Scientist: The target is the sulfurtransferase TusA from Rhodobacterales: MKDIVDARGLMCPLPVLKLGKVMRGVPVGTVVTLWADDPIAVIDIPHFCVEAGHRLVSQTDDGAHQIYVIERVTK

The starting design is an 81-residue minibinder: SEEAAFAQALRLMKKMSAKQVEEIVDAMPGSIAFIDETLAALAKSGDDDDEEFKKIARSLRRILVRNRPIFKKQLAELKAQ

A model of the two together, with the target as the first chain:
Amino acid sequence: MKDIVDARGLMCPLPVLKLGKVMRGVPVGTVVTLWADDPIAVIDIPHFCVEAGHRLVSQTDDGAHQIYVIERVTK
Amino acid sequence: SEEAAFAQALRLMKKMSAKQVEEIVDAMPGSIAFIDETLAALAKSGDDDDEEFKKIARSLRRILVRNRPIFKKQLAELKAQ
């Protein structure tokens, strides 16, 4: 089962708000994949992970959009 | 902490191409404006979930405002090379 949050077409702060809502609804240990294309997301998503206490597992770009893999690690 | 997030953004900036830095600098004013619109839209809400969103959005706004002149300086330096 793959948890994908599609935030393409959303500009700051909407990708973070969308991701945050999903992350609050999943158990600790859940890995979520976020898709984004806002240039600001490279600042926003790592910032959110620090503030919310999630682990940013990876950040890649497949040429079409950015891909973030995030794990809910605590409380 | 917000200081840790600020420092992280600067470390990421140092690894970016001139094109990447330019795209971010160009997008920052629109992002800041949209954060303000989002905060205004949520101002009347007392929902706990909305309070968390407002806190995160305010923090993001501060990071973008503080980082923008630094990113602009980096862009100018990259273009001068």
């Amino acid at each position: 089962m793959k948890d994908i949050v599609d935030a393409r077409g959303l500009m700051c702060p909407l990708p973070v708000l969308k991701l945050g809502k999903v992350m609050r609804g999943v158990p600790v240990g859940t890995v979520v994949t976020l898709w984004a294309d806002d240039p600001i997301a490279v600042i926003d998503i790592p910032h959110f992970c620090v503030e919310a206490g999630h682990r940013l597992v990876s950040q890649t770009d497949d040429g079409a959009h950015q891909i973030y893999v995030i794990e809910r690690v605590t409380k | 902490s917000e200081e840790a997030a600020f420092a992280q953004a600067l470390r990421l900036m140092k690894k970016m191409s001139a094109k990447q830095v330019e795209e971010i600098v160009d997008a920052m004013p629109g992002s800041i404006a949209f954060i303000d619109e989002t905060l205004a839209a949520l101002a009347k809400s007392g929902d706990d979930d909305d309070e968390e969103f407002k806190k995160i959005a305010r923090s993001l706004r501060r990071i973008l405002v503080r980082n923008r002149p630094i990113f602009k300086k980096q862009l100018a330096e990259l273009k001068a090379q």

Where do they meet?

Colleague: The binder's helix 2 covers the target's Met11 to Leu14, plus Pro39 and Ile40. Helix 3 lies across target Val16, Leu17, Ile43, Asp44, His47 and Phe48, while helix 1 reaches His47 and Glu51. All the structures and outcomes here are computed predictions, with nothing measured at the bench.

Scientist: We begin with that as the working design. What does Ala9→Glu do?

Colleague: It is predicted to bind far worse. Ala9, in the binder's helix 1, only grazes target Ile43. Glutamate presses against target Ile40 and Ile43 with its negative charge near Asp44, and the binder shifts position. Repulsion in that arrangement is a plausible cause.

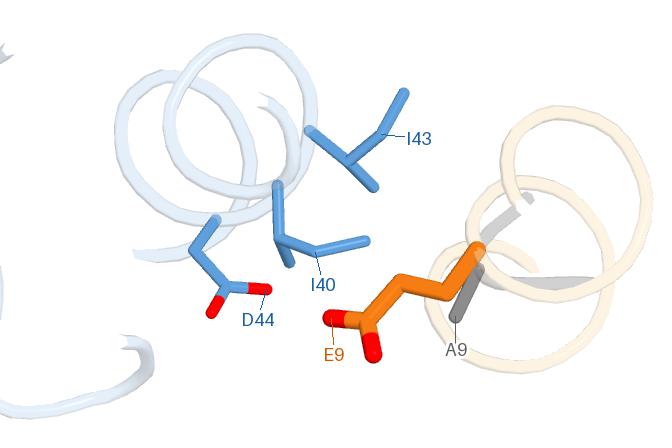
Ala9→Glu by target Ile40, Ile43 and Asp44, with the old binder overlaid on the new pose, the old side chain gray, the new orange and target residues blue. In every panel, a dashed line is a polar contact in that particular model; the text goes by what most predictions agree on, which may be fewer bonds.

Scientist: What about Leu12→Ile with Met16→Phe?

Colleague: The modelled interaction is about the same. In helix 1, Ile12 rests on target Val42 and Gln59, where leucine only brushed Val42 and Pro46. Binder loop position 16 meets Val42 with either side chain. Both mutations preserve hydrophobic character, which may explain the tolerance. Neither is kept.

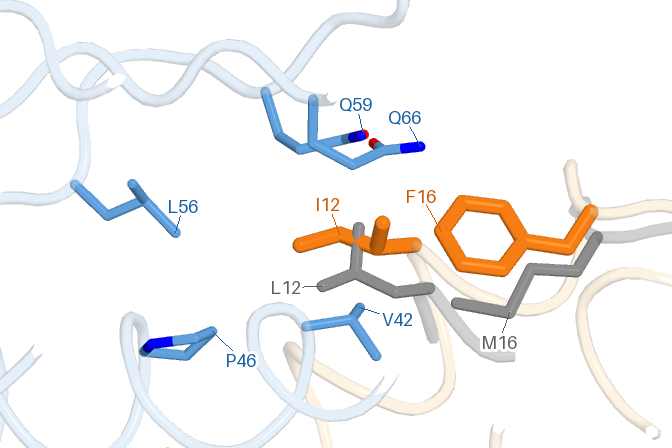
Leu12→Ile and Met16→Phe near target Val42, Pro46 and Gln59, with the old binder overlaid on the new pose.

Scientist: And Ser1→Ile with Met28→Phe?

Colleague: They are predicted to be harmless, without helping. Ile1 at the binder's tip settles on target Val50, and Phe28 in helix 2 on target Ile40 and Ile43, all previously faint contacts. A hydrogen bond to target Glu51 and a salt bridge to Arg24 disappear, perhaps offsetting that packing. The working design stays.

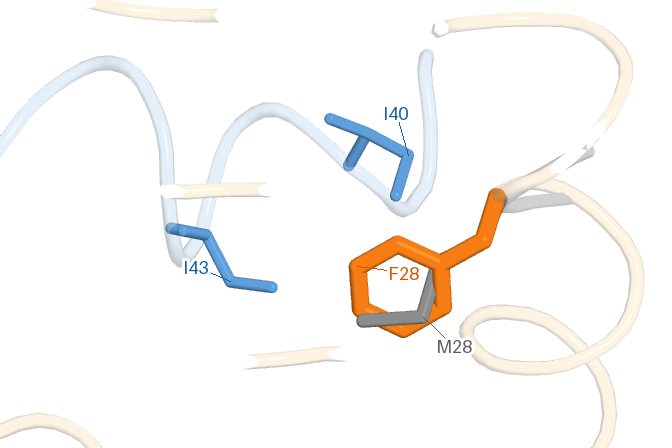
Met28→Phe beside target Ile40 and Ile43.

Scientist: How does Gln8→Asn fare?

Colleague: It is expected to make little difference. This helix 1 position hardly reaches target Pro46 with either amide, so shortening it seems to cost nothing. Gln8 remains.

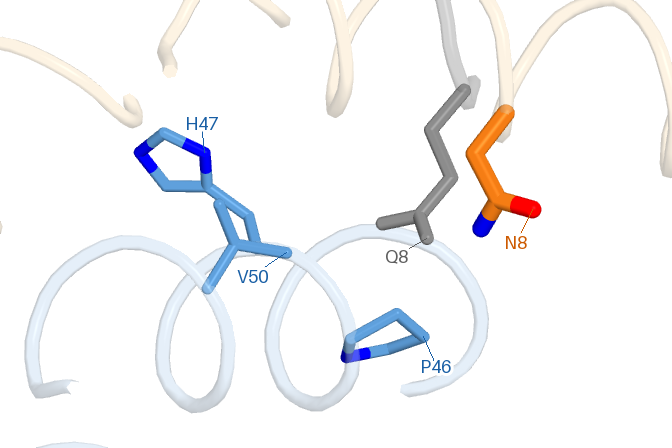
Gln8→Asn near target Pro46, His47 and Val50.

Scientist: What happens with Ile63→Met?

Colleague: The modelled interaction gets stronger. Ile63 in helix 3 only skims target Ile43 and His47, whereas methionine packs against both, probably because its longer, flexible chain reaches farther. Binder Ile56 also picks up target Val16 and Leu17, though a salt bridge to Arg24 goes. Met63 joins the working design.

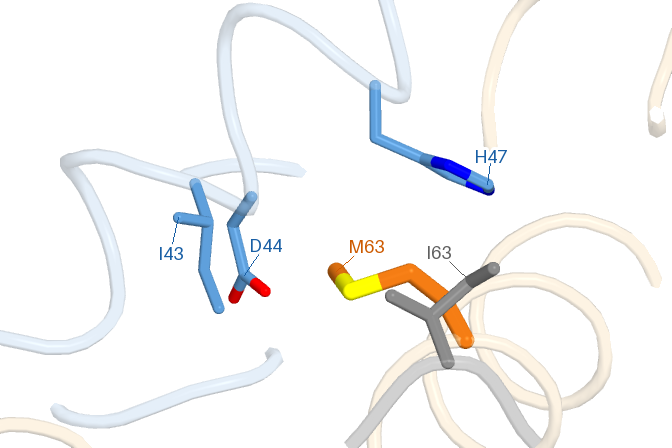
Ile63→Met beside target Ile43, Asp44 and His47.

Scientist: On that background, what about Ala9→Glu with Glu77→Lys?

Colleague: The pair is expected to hurt badly. Where alanine had no lasting contact, Glu9 again meets target Ile40 and Ile43 close to Asp44, and the binder moves. Position 77 in helix 3 has no stable partner before or after, so the resemblance to the first round points to Glu9.

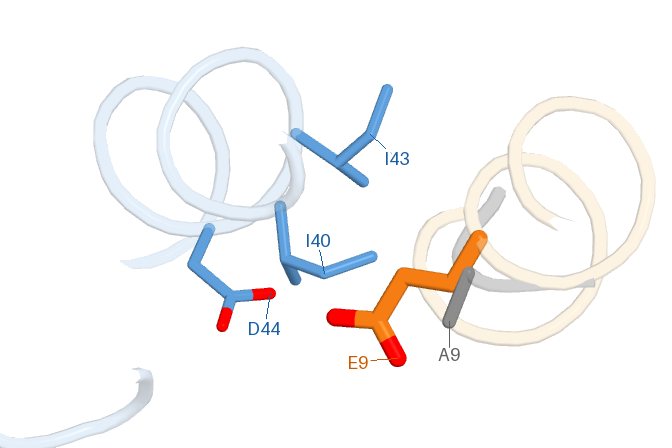
Ala9→Glu by target Ile40, Ile43 and Asp44, with the old binder overlaid on the new pose.

Scientist: And Ala9→Glu with Lys54→Met?

Colleague: This is also predicted to bind much worse. Neither residue at position 54 in helix 3 engages the target steadily. Glu9 lands near target Asp44 in a shifted pose, and helix 1 loses contacts with target Pro46 and Val50. The same repulsion seems likely, and both pairs are dropped.

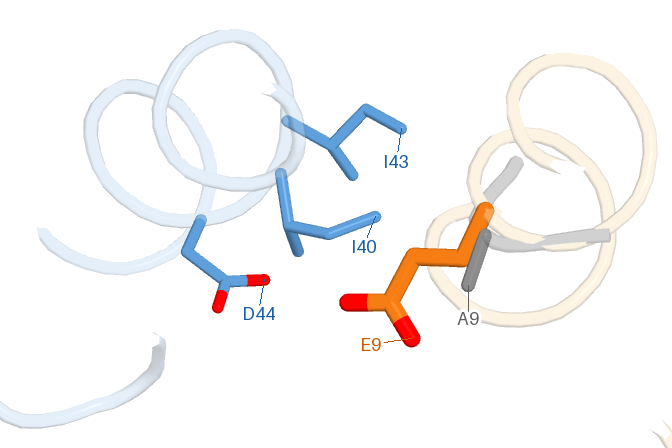
Ala9→Glu near target Ile40, Ile43 and Asp44, with the old binder superimposed on the new pose.

Scientist: What does Gln8→Asn do now that Met63 is present?

Colleague: Predicted binding is essentially unchanged. Gln8 now leans on target Pro46, and asparagine leans on target Val50 instead. It looks like an even trade, and it isn't carried forward.

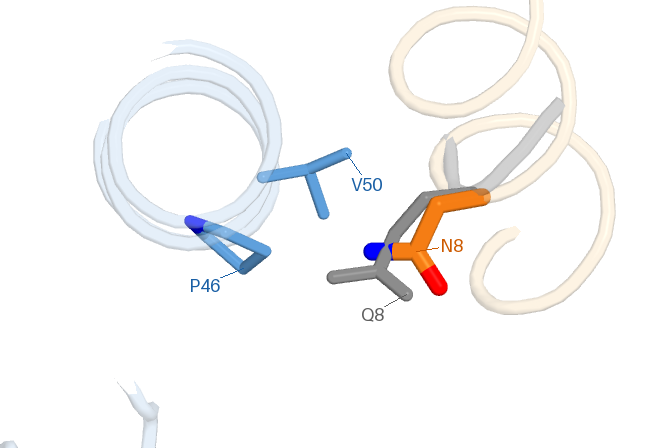
Gln8→Asn with target Pro46 and Val50.

Scientist: How about Ala4→Asp with Ala5→His?

Colleague: They are expected neither to help nor to hurt. In helix 1, position 4 loses its faint touch on target Val50. Ala5 sat against target His47 and Val50, while histidine only grazes His47 and Glu51. Gains elsewhere, including binder Met63 against target Asp44, may compensate. Both alanines stay.

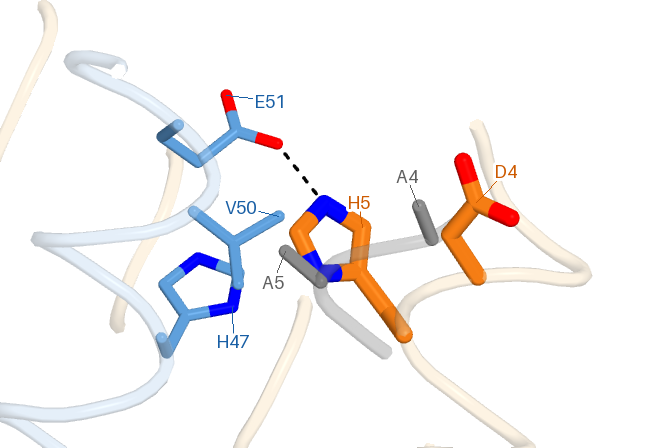
Ala5→His and Ala4→Asp near target His47, Val50 and Glu51.

Scientist: What comes of Ala4→Thr with Phe34→Gln?

Colleague: The modelled interaction gets weaker. Phe34 in helix 2 covers target Met11, Pro13 and Leu14, while glutamine reaches just Cys12 and Pro13. Thr4 loses alanine's light contact with target Val50. Removing an aromatic ring from a hydrophobic patch is the likelier cause, though this round doesn't separate the mutations. Neither is kept.

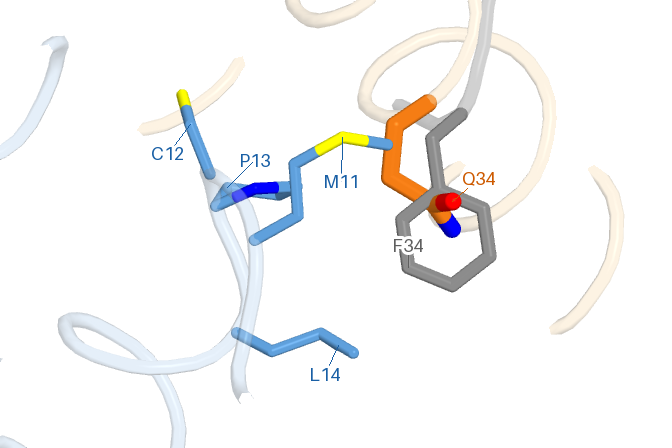
Phe34→Gln against target Met11, Cys12, Pro13 and Leu14.

Scientist: And Asp50→Ala with Phe53→Asn?

Colleague: Together they are predicted to be helpful. Both lie in helix 3, where position 50 has no steady target contact either way. Phe53 touched target Leu17 and Lys21, and asparagine keeps only Leu17. The contacts don't explain the gain, and neither mutation can take the credit alone. Both enter the working design.

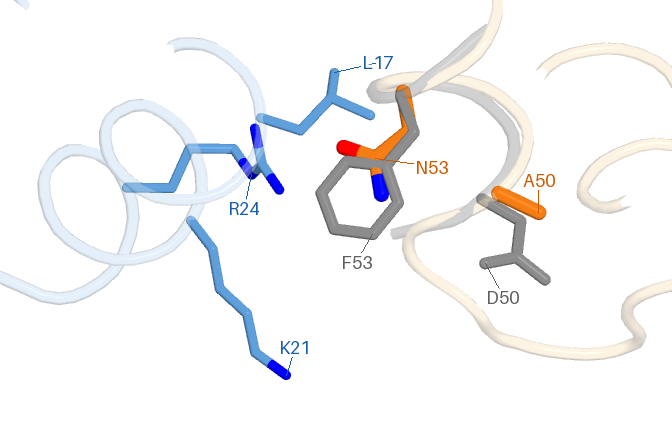
Phe53→Asn and Asp50→Ala near target Leu17, Lys21 and Arg24.

Scientist: What about Leu60→Ile with Phe71→Ile?

Colleague: That variant is predicted to bind worse. Leu60 in helix 3 spans target Pro13, Val16, Asp44 and His47, but isoleucine retains only Val16. Farther along the helix, position 71 meets target Ile43 either way. Branching near the backbone may fit position 60 poorly, although losing the ring at 71 could contribute. The working design stands.

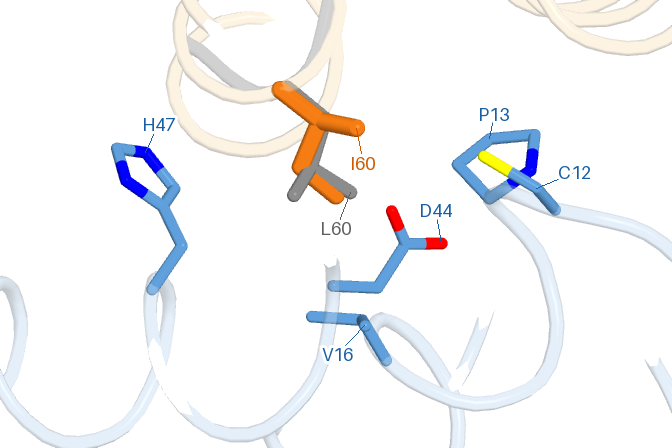
Leu60→Ile among target Pro13, Val16, Asp44 and His47.

Scientist: What do Asn53→Phe and Met63→Ile do?

Colleague: Restoring these starting residues is predicted to be harmful. Phe53 regains target Lys21 alongside Leu17, while Ile63 holds target His47 but loses Ile43. That agrees with the earlier benefit of methionine alone, though position 53's share is unresolved. Asn53 and Met63 remain.

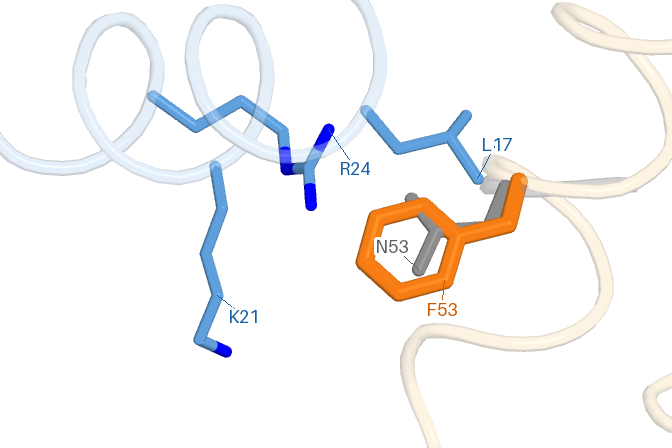
Asn53→Phe beside target Leu17, Lys21 and Arg24.

Scientist: How does Asp49→Tyr turn out?

Colleague: The modelled interaction holds steady. Asp49 in helix 3 forms a salt bridge with target Arg24, and tyrosine lies against that same arginine. Packing may substitute for the charge pair here. The working design keeps aspartate.

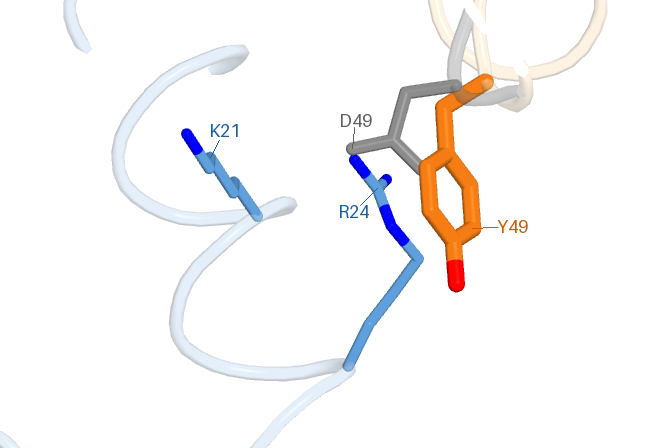
Asp49→Tyr near target Lys21 and Arg24.

Scientist: And Ile35→Val with Leu60→Met?

Colleague: They are predicted to be harmless, but no better. Val35 in helix 2 preserves the contacts with target Cys12 and Pro13. Met60 keeps leucine's partners and adds target Phe48, though binder Ser59 loses its hydrogen bond to target His47. Methionine seems to fill this space more fully than isoleucine did. Neither mutation is adopted.

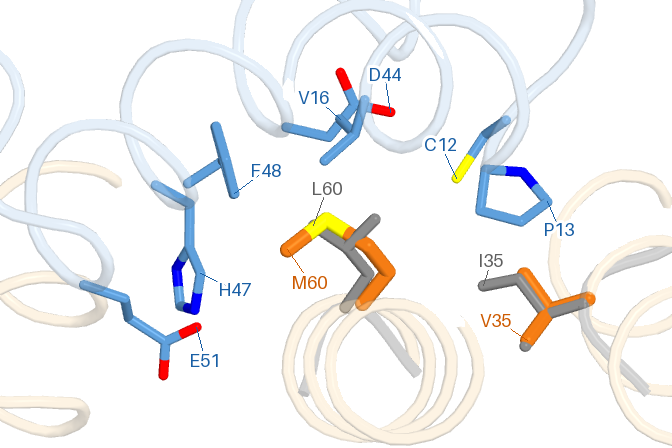
Leu60→Met and Ile35→Val among target Cys12, Pro13, Val16, Asp44, His47 and Phe48.

Scientist: What about Ala9→Glu with Ser59→Met?

Colleague: This pair is predicted to bind better. Ser59 in helix 3 hydrogen-bonded to target His47 and Glu51, while methionine packs against both and Phe48. Position 9 goes from grazing target Ile43 to resting on His47 and hydrogen-bonding to it. Both mutations join the working design.

Scientist: Why would Glu9 behave differently here?

Colleague: This time the pose holds, and it faces target His47 without crowding Asp44. Met59 may stabilize that arrangement, but binder Ala50 and Asn53 have also arrived since the earlier Glu9 rounds, so the cause isn't isolated.

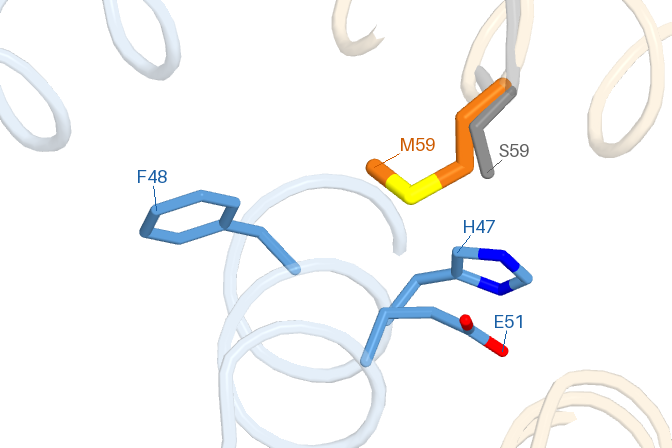
Ser59→Met against target His47, Phe48 and Glu51.

Scientist: What follows from Ala4→Ile with Asn53→Tyr?

Colleague: The modelled interaction gets much weaker. Position 53 leaves target Leu17 for Arg24, and position 4 loses its slight contact with target Val50. The binder shifts, putting its Glu9 back against target Ile40 and Ile43. Tyrosine's bulk might prompt that, but phenylalanine sat there without such a shift, and Ile4 may contribute. Both are dropped.

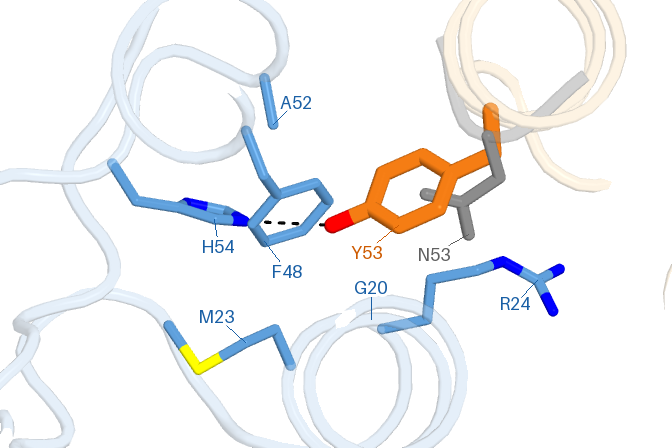
Asn53→Tyr near target Gly20, Met23, Arg24 and Phe48, with the old binder overlaid on the new pose.

Scientist: How about Glu23→Asp with Ile35→Val?

Colleague: Little change in binding is expected. Both helix 2 side chains shorten but keep their chemistry and partners, Asp23 on target Pro39 and Val35 on target Cys12 and Pro13. The extra length seems dispensable, and the working design is unchanged.

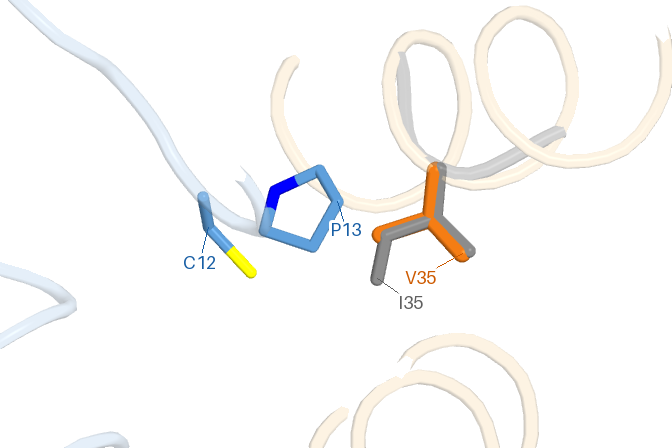
Ile35→Val beside target Cys12 and Pro13.

Scientist: And Glu9→Gln with Met59→Asn?

Colleague: The variant is predicted to bind about as well. Gln9 trades the hydrogen bond with target His47 for one to the backbone of Ile43. Asn59 loses target Phe48 and only brushes His47 and Glu51. New contacts, such as binder Ile24 on target Ile43, may compensate, so methionine's packing isn't essential in every combination. Neither is carried forward.

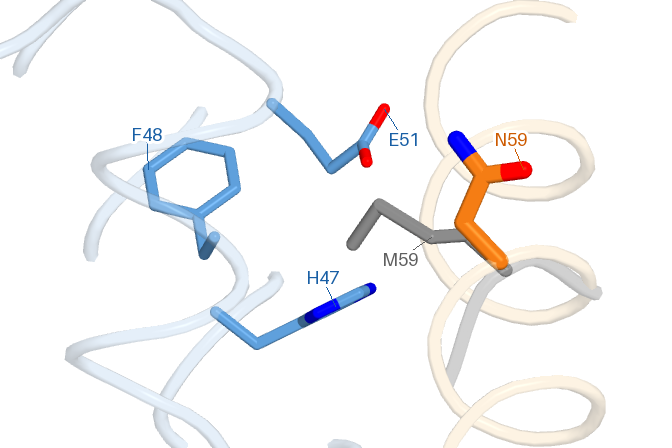
Met59→Asn near target His47, Phe48 and Glu51.

Scientist: Which design comes out best overall?

Colleague: The one carrying Ala9→Glu, Asp50→Ala, Phe53→Asn, Ser59→Met and Ile63→Met. It is predicted to bind far better than the start, with a confidently modelled interface. Its sequence is: SEEAAFAQELRLMKKMSAKQVEEIVDAMPGSIAFIDETLAALAKSGDDDAEENKKIARMLRRMLVRNRPIFKKQLAELKAQ

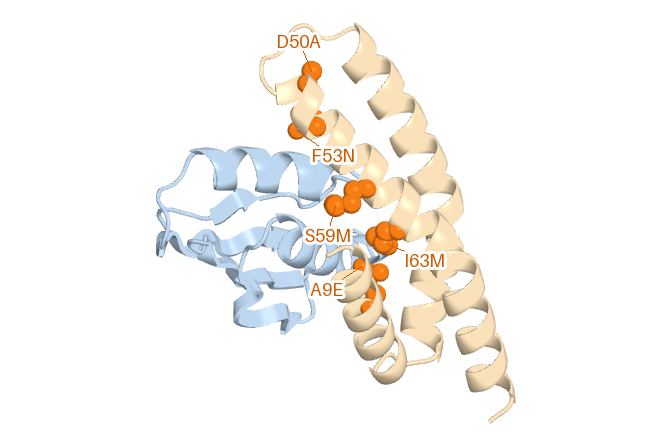
The whole final complex, with the target pale blue, the binder pale orange and side chains that differ from the start as orange spheres.

Scientist: So what does this target want from a binder?

Colleague: The predictions favor a hydrophobic face on helix 3. That means Ile56 against target Val16, Leu17 and Phe48, leucine or methionine at 60 reaching target Pro13, Val16 and Asp44, and methionine at 63 on target Ile43 and His47. Met63 is the only gain shown by a mutation on its own. On helix 2, they favor Phe34 over target Met11, Pro13 and Leu14, with isoleucine or valine at 35.

Around that core, they favor binder Ala50 with Asn53, and Glu9 with Met59 at target His47, though Gln9 with Asn59 does about as well. Binder position 49 can meet target Arg24 with aspartate or tyrosine, and positions 8, 12 and 23 accept conservative swaps.

Scientist: And what should a designer avoid?

Colleague: The predictions disfavor Glu9 in any setting that leaves it beside target Asp44, and they rank isoleucine below methionine at 63. Binder Gln34, Ile60 and Tyr53 also warrant caution, though each came with a second mutation. Every large predicted loss comes with a shift of the binder, so the favored mutations are those that fit while leaving it in place.